The target is cytochrome C from Desulfuromonadales.

Target sequence: MNKSILFFSLFFLLAVQGQANEAPSLSLGKTLFESTELGSKGKSCQTCHSQGKGLDMIGDFNDEELKDIINACLRDALGGKLISVESQEMVALLAYVRKFQKR

Starting nanobody, numbered sequentially along the chain: EVQLVESGGGLVQAGGSLRLFCAASGFTVSDYWMAWLRQAPGKRREWVALIFREGKIRYADSVKDRFTISRDNAKNTVSLQMNSLKPEDTAIYFCARDFFSADPLWGQGTQVTVSS

Modelled complex:
């Protein structure tokens, strides 16, 4: 009667499946930044912000503030829908946008 | 024509209050995110307060709890109530629409001077 109670090895396997708390994907952020499918106007973030054009002040904002600004630009410039500020997509887009930060 | 005009600037003693107004013409302020920014002599322009299209508001840490941004859709204006003013608040204050766009719309600015 000594095998079934020791399924403790199964608990170890479940822990290995999770990639929770992964760092933001710069590859996903780049894909979203370049995508023309986020909005209805056939434009992407890169259409207006190629090589970081117009992003000189992003260093002045904390992450929560910058996420709100990203959503405002998605809606107003791209004709898109707001992205949840907690989503993997927003976190990735924020990380990619931060790559243009000059200060 | 599309235009922003700031008013309400002036000279005020430290600890005092002042209210700035930004009148918009040629567009509806509630259709855009709007901002107040300021520029002190010898410093870079810095953001002060934001009001997003849905009405969410953000403040820079240096003005939090002292300044209040508001929007009056009937008058098509954005306002900045400034309380507990400090000499370091001395600057030209600008109203802006979509200021992170590649071509933002700015007003001409209104001078605020806070004496000690």
């Amino acid at each position: 009667m000594n095998k079934s109670i020791l399924f403790f090895s199964l608990f170890f396997l479940l822990a290995v499946q999770g990639q929770a708390n992964e760092a933001p994907s710069l590859s996903l952020g780049k894909t979203l930044f370049e995508s023309t499918e986020l909005g209805s106007k056939g434009k992407s973030c890169q259409t207006c912000h190629s090589q970081g054009k117009g992003l000189d002040m992003i260093g002045d904002f904390n992450d929560e503030e910058l996420k709100d600004i990203i959503n405002a630009c998605l809606r107003d410039a791209l004709g898109g829908k707001l992205i949840s500020v907690e989503s993997q997509e927003m976190v990735a887009l924020l990380a990619y946008v931060r790559k243009f930060q000059k200060r | 024509e599309v235009q922003l005009v700031e008013s309400g600037g002036g000279l005020v003693q430290a600890g005092g209050s002042l209210r700035l107004f930004c009148a918009a013409s040629g567009f509806t302020v509630s259709d855009y995110w709007m901002a107040w920014l300021r520029q002190a002599p010898g410093k870079r322009r810095e953001w002060v307060a934001l009001i997003f299209r849905e009405g969410k508001i953000r403040y820079a840490d240096s003005v939090k709890d002292r300044f209040t941004i508001s929007r009056d859709n009937a008058k098509n204006t954005v306002s900045l109530q400034m309380n507990s003013l400090k000499p370091e608040d001395t600057a030209i204050y600008f109203c802006a629409r979509d200021f992170f766009s590649a071509d933002p719309l700015w007003g001409q600015g209104t001078q605020v001077t806070v004496s000690s």

Every structure and binding outcome here comes from computation, and none has been measured.

What does D98E, in the nanobody's CDR3, do?

Prediction: The variant is a better predicted binder and becomes the parent. D98 sits near the target's D76, a pairing of negative charges. Glutamate keeps that charge but is one carbon longer, and now rests against D76. The added contact may account for the gain, since the like charges remain close.

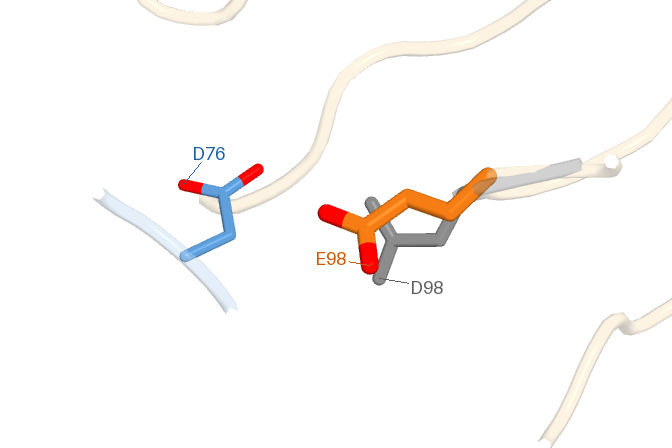
D98E beside the target's D76, with the old side chain in gray, the new one in orange and target residues in blue. The close-ups each come from a single predicted structure, whose polar contacts are dashed; the text goes by what most predictions agree on, which may be fewer bonds.

How do R58H in CDR2 and A102G in CDR3 fare together?

Prediction: The pair is predicted to be neutral, so the parent stays. R58 forms a salt bridge with the target's D68, whereas histidine hydrogen-bonds to it and lies against nearby E65. Glycine gives up the methyl group that A102 sets against the target's C48. The swaps may each be harmless, or they may offset each other.

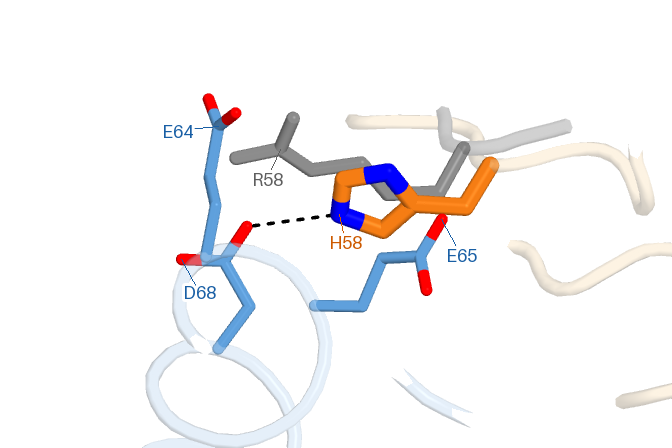
R58H with the target's E64, E65 and D68.

What about L50I and F52Y in CDR2, along with A102N?

Prediction: Predicted binding is essentially unchanged, and the parent is kept. Isoleucine at 50 trades the target's I69 for another hydrophobic partner, F61. Tyrosine at 52 covers the target's D68, I69 and A72 just as phenylalanine does, and N102 still meets C48. Preserving the ring and the hydrophobic contact seems to be enough here.

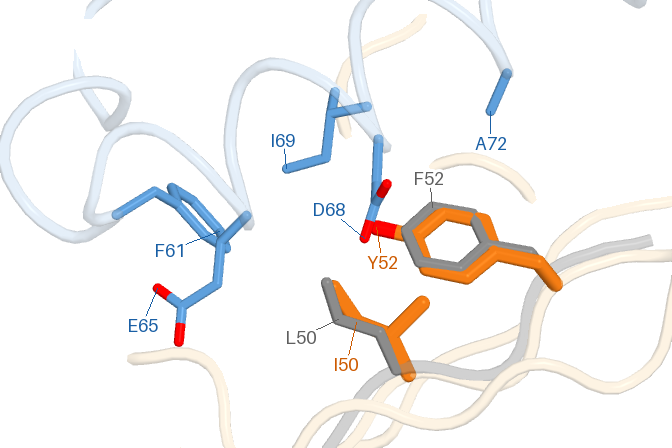
F52Y and L50I with the target's F61, E65, D68, I69 and A72.

What happens with D31Y in CDR1 plus R58N?

Prediction: The predicted effect is negative, and both swaps are dropped. Position 31 only grazes the target's D76 with either side chain. The short, uncharged N58 loses the salt bridge to the target's D68, and the nanobody's D61 ends up near the like-charged E65 of the target. The lost bridge is a plausible cause, though it is not isolated.

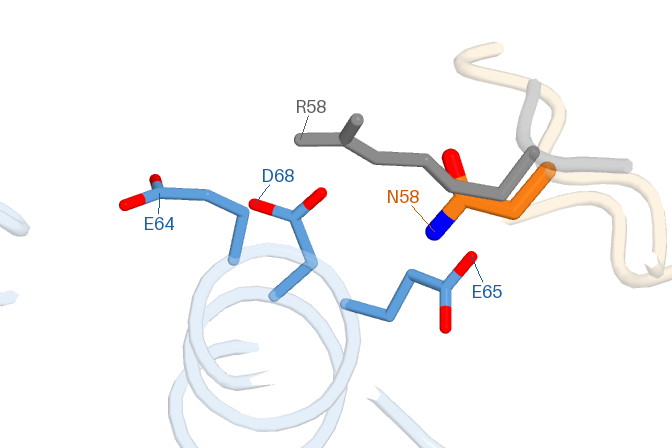
R58N near the target's E64, E65 and D68.

How does D31S combined with Y59A in CDR2 turn out?

Prediction: This is a poorer predicted binder than the parent. Before and after, position 31 only brushes the target's D76, and position 59 its E65. The nanobody's D61 again comes near E65, which may be unfavorable, but the swapped residues' own contacts do not explain the loss.

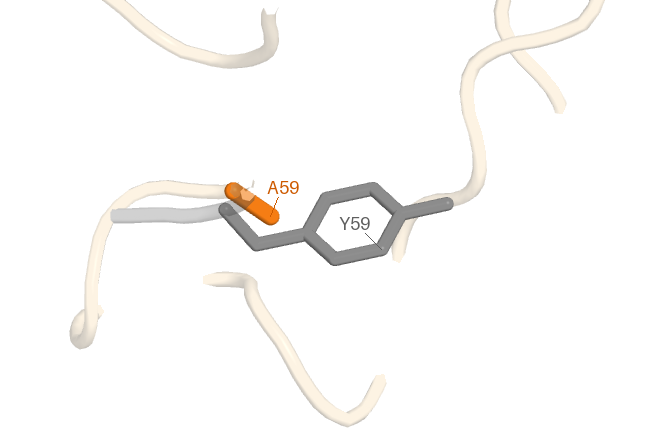
Y59A, with no target residue close enough to be drawn.

What if two CDR2 arginines become lysines, with R53K and R58K?

Prediction: The pair is predicted to be strongly deleterious. Yet both salt bridges survive, K53 to the target's D76 and K58 to its D68. Elsewhere, the nanobody's K56 and E98 lose their snug fit against those same aspartates. Lysine lacks arginine's flat, branched tip, so the right charge may not be enough, though the contacts hardly account for so large a drop.

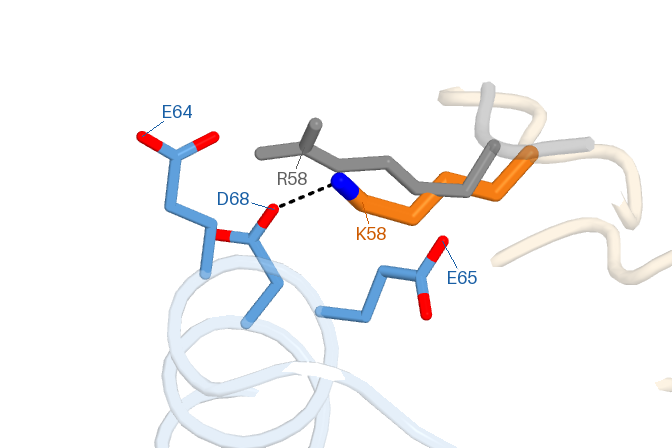
R58K with the target's E64, E65 and D68.

And R53K paired with F99Y in CDR3?

Prediction: The predicted effect is strongly negative, and no reliable binding arrangement emerges. In the parent, F99 lies against the target's M57 and F61, a hydrophobic surface that might not welcome tyrosine's hydroxyl. R53K also appears in the previous large loss, however, so neither swap can be singled out.

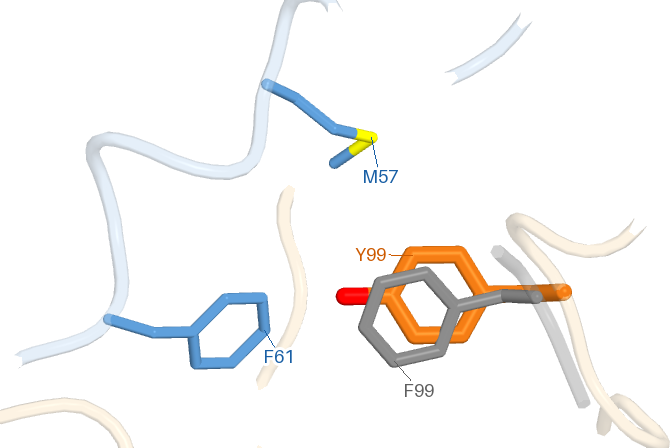
F99Y beside the target's M57 and F61.

What comes of two new tyrosines, E54Y in CDR2 and A102Y?

Prediction: The variant is a much poorer predicted binder, and it cannot be placed on the target with confidence. In the parent, E54 skims the target's R75 and A102 tucks against C48. The swaps remove a negative charge near that arginine and put a large ring where only smaller residues have been tolerated. Either could be responsible.

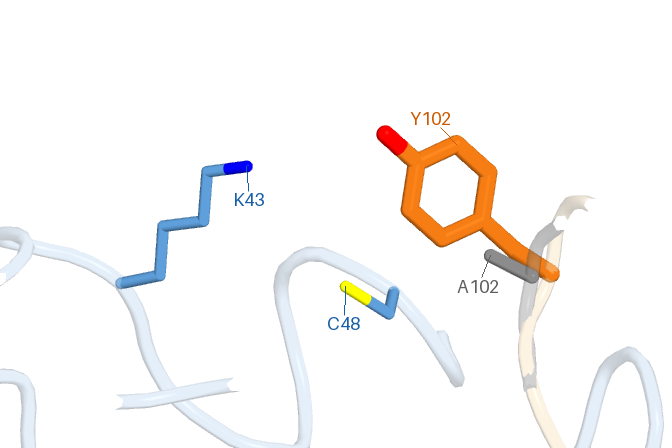
A102Y near the target's K43 and C48.

How does CDR2 respond to R53I, R58Q and Y59L?

Prediction: The trio is predicted to be deleterious. I53 touches the target's D76 but cannot form arginine's salt bridge. Q58 replaces its own bridge with hydrogen bonds to the target's D68 and E65 backbone, while L59 stays peripheral. The nanobody's W33 shifts from I69 toward D76, and its W47 loses a hydrogen bond to the D60 backbone. The new polar contacts apparently fail to cover these losses.

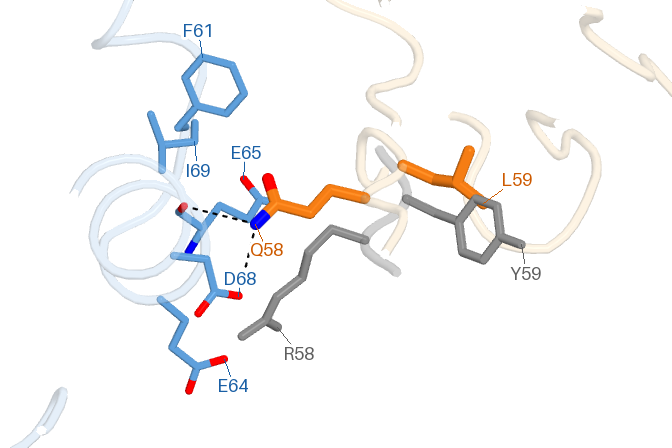
R58Q and Y59L with the target's F61, E64, E65, D68 and I69.

What is the effect of W33Q in CDR1, together with R53Y and R58K?

Prediction: It is negative in the predictions, and the parent stands. W33 spreads its ring over the target's I69 and A72, while glutamine scarcely reaches I69. Y53 loses the salt bridge to D76, and K58 pairs with the target's E65 instead of D68. The whole nanobody shifts, and its framework L37 leaves M57. Losing the tryptophan may remove an anchor, but the other swaps could contribute too.

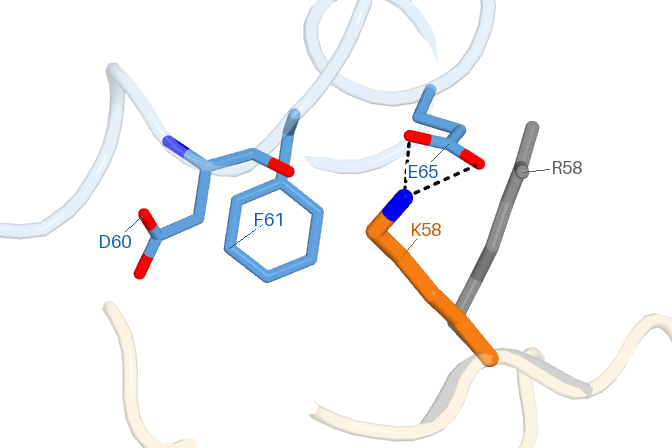
R58K with the target's D60, F61 and E65, the old binder laid onto the new pose.

Where do L50Y and E98N lead?

Prediction: They give a poorer predicted binder. Y50 keeps leucine's contact with the target's I69. N98 removes the negative charge near the target's D76, but also has no lasting contact with the target. Relieving that repulsion therefore does not guarantee a gain, at least when a bulkier residue arrives at 50.

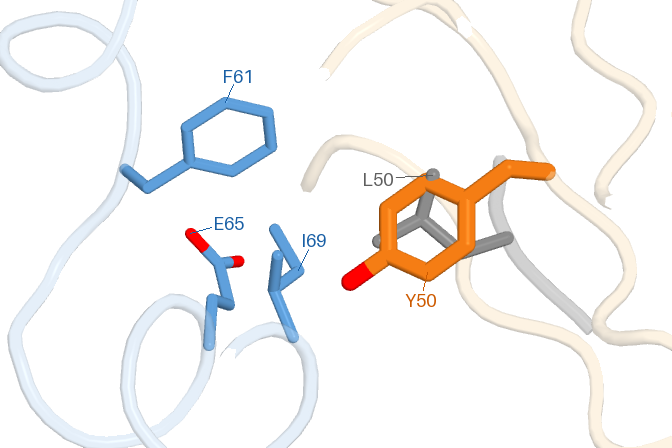
L50Y among the target's F61, E65 and I69.

What does E54D do on its own?

Prediction: This swap is predicted to be highly deleterious. E54 makes only glancing contact with the target's R75, and the shorter aspartate makes no consistent contact at all. Reduced reach toward the arginine may matter in this parent, but so faint a contact does not explain so large an effect.

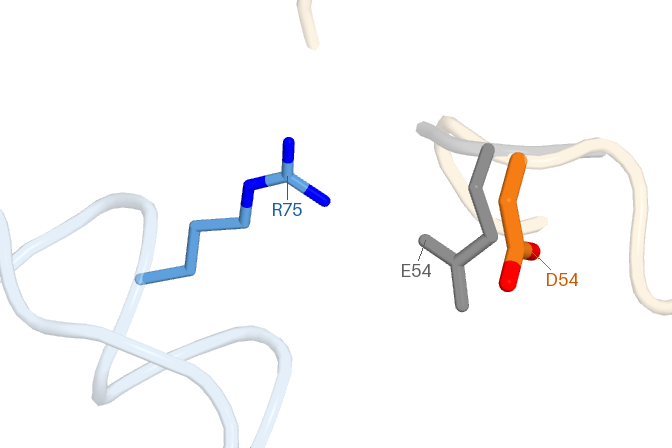
E54D near the target's R75.

What about the polar pair L50T and F99N?

Prediction: The predicted effect is heavily negative, with no dependable placement on the target. In the parent, L50 meets the target's I69, and F99 meets M57 and F61. Smaller, polar side chains probably cover this oily surface poorly, although their separate costs are unknown.

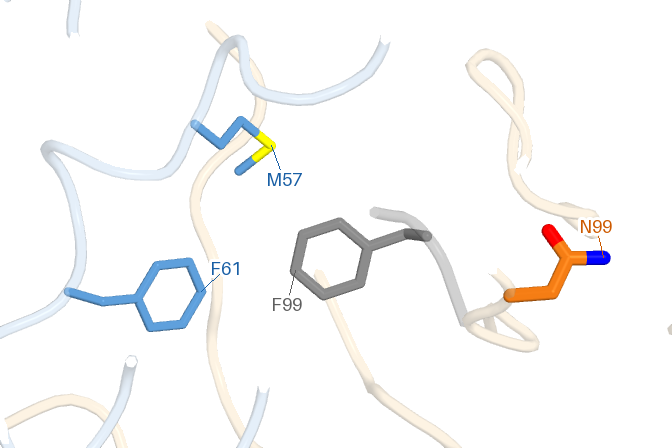
F99N with the target's M57 and F61, the variant laid onto the earlier design's pose.

How does F52T fare alone?

Prediction: It makes a poorer predicted binder. The phenylalanine ring lies across the target's D68, I69 and A72, and threonine holds on to none of them. The nanobody's L50 also slips from I69 to F61, and its W47 loses the hydrogen bond to the D60 backbone. Since tyrosine was tolerated earlier, this position seems to need a broad ring.

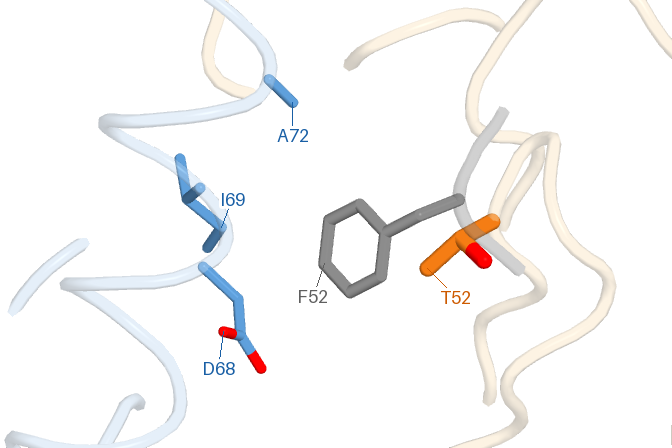
F52T with the target's D68, I69 and A72.

What happens when R53H is combined with Y59R?

Prediction: The pair is predicted to be beneficial, and this variant is the new parent. R53 bridges to the target's D76, but also holds a positive charge beside its R75. Histidine, usually uncharged, fits against both and hydrogen-bonds to D76, plausibly keeping a polar link without the repulsion. R59 only grazes the target's E65, though its charge may suit this acidic region, and neighboring R58 gains contact with E64 and E65. The credit cannot be divided between the swaps.

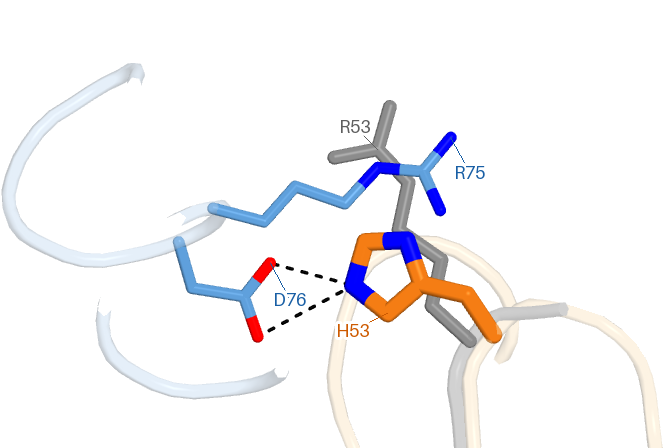
R53H with the target's R75 and D76.

What does H53I do to this parent?

Prediction: The result is a far poorer predicted binder. Isoleucine still touches the target's D76, but loses both the hydrogen bond and the contact with R75. This isolated swap suggests that shedding the positive charge is not sufficient, and that histidine's flat, polar ring suits the site.

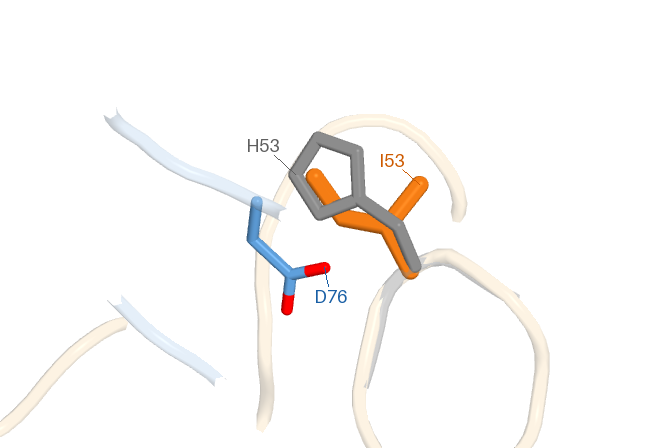
H53I beside the target's D76, the old binder laid onto the new pose.

How do E54D, R58H and E98D behave together?

Prediction: The predicted effect is positive, and all three pass into the new parent. H58 stays against the target's E64 and E65 and exchanges the D68 salt bridge for a hydrogen bond. D54 has no persistent contact, and D98 gives up its close fit against the target's D76. Elsewhere, the backbones of the nanobody's D31 and F100 gain hydrogen bonds to R75 and H49 respectively, and its L50 reaches F61.

The surprise is that E54D alone was very costly, and E98D undoes an earlier gain. A subtly different seating of the nanobody may be the reason, but no one swap can claim it.

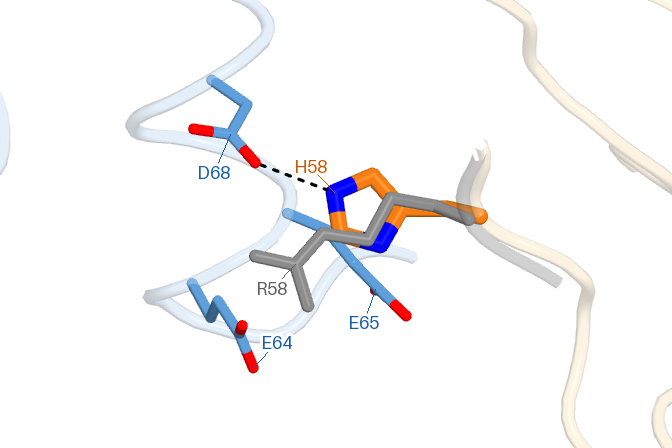
R58H with the target's E64, E65 and D68.

What follows from H53I together with F99L?

Prediction: The combination is predicted to be deleterious. In this parent, H53 leans on the target's R75, which isoleucine hardly reaches. L99 loses the target's F61 and only skims M57. The nanobody's D31 also loses its hydrogen bond to R75, and its F100 leaves L55. Both swaps remove a ring, and both may loosen the fit.

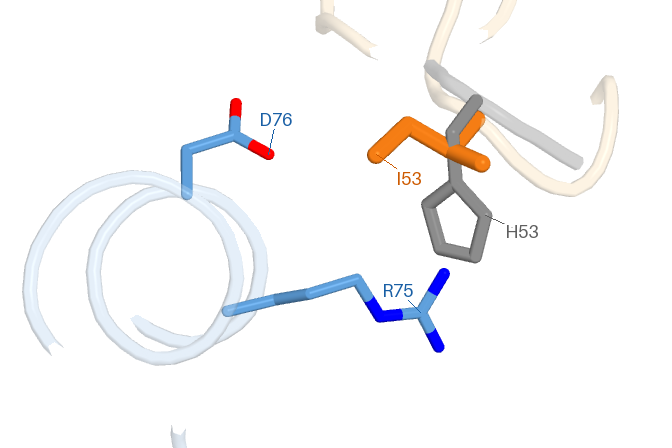
H53I near the target's R75 and D76.

And H53I alone, with F99 in place?

Prediction: Its predicted effect is strongly negative, so the parent is retained. I53 sits against the target's D76 instead of R75. The nanobody's D54 gains a salt bridge to R75, but the backbone hydrogen bonds from its D31 to R75 and its W33 to D76 disappear. Histidine may help hold these neighbors in position. The contacts do not explain why the loss is larger without F99L.

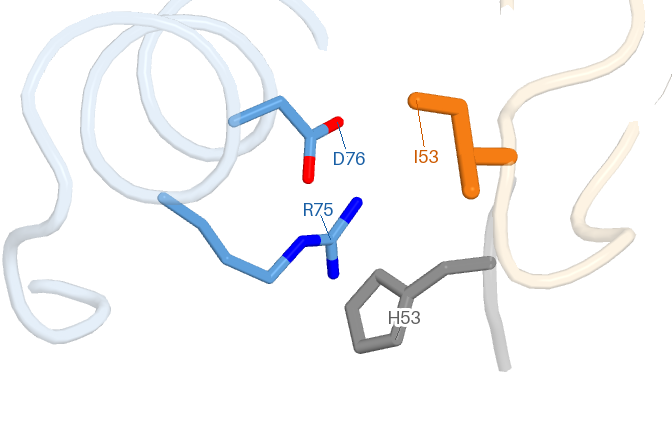
H53I with the target's R75 and D76.

The best design is the parent formed by E54D, R58H and E98D. It differs from the start by R53H, E54D, R58H and Y59R, with position 98 back to aspartate. It is a far better predicted binder than the starting nanobody, though its modelled interface is only moderately certain.

Final sequence: EVQLVESGGGLVQAGGSLRLFCAASGFTVSDYWMAWLRQAPGKRREWVALIFHDGKIHRADSVKDRFTISRDNAKNTVSLQMNSLKPEDTAIYFCARDFFSADPLWGQGTQVTVSS

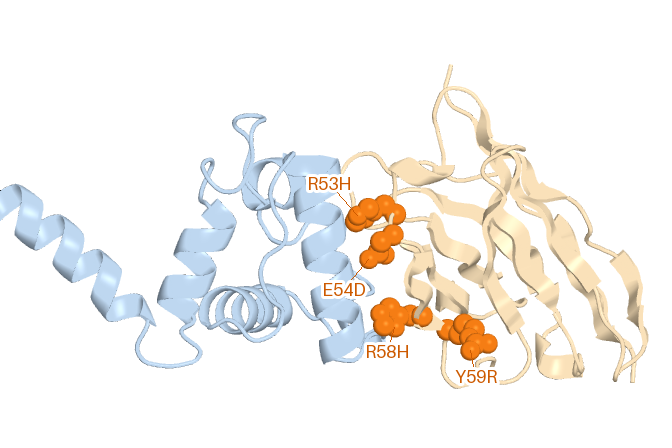
The whole final complex, with the target in pale blue, the binder in pale orange and side chains that differ from the start as orange spheres.

For this target, the predictions favor hydrophobic cover over M57, F61, I69 and A72. The nanobody supplies it with rings at W33, F52, F99 and F100 and an aliphatic side chain at 50, supported by framework L37 and W47. Tyrosine at 52 and isoleucine at 50 appear tolerable. Small polar residues at 33, 50, 52 or 99 occur only in poorer predicted binders, though only F52T was tried alone.

At the charged edges, the predictions favor histidine at 53 beside the target's R75 and D76, and histidine or arginine at 58 facing its E64, E65 and D68, with the nanobody's K56 also bridging to D68. They disfavor isoleucine at 53 most clearly, and lysine at 53 or 58 and tyrosine at 102 less certainly, since those came with other swaps. Positions 54 and 98 do best with acidic side chains among those tried, but the preferred length depends on the rest of the design, so they are best judged in combination.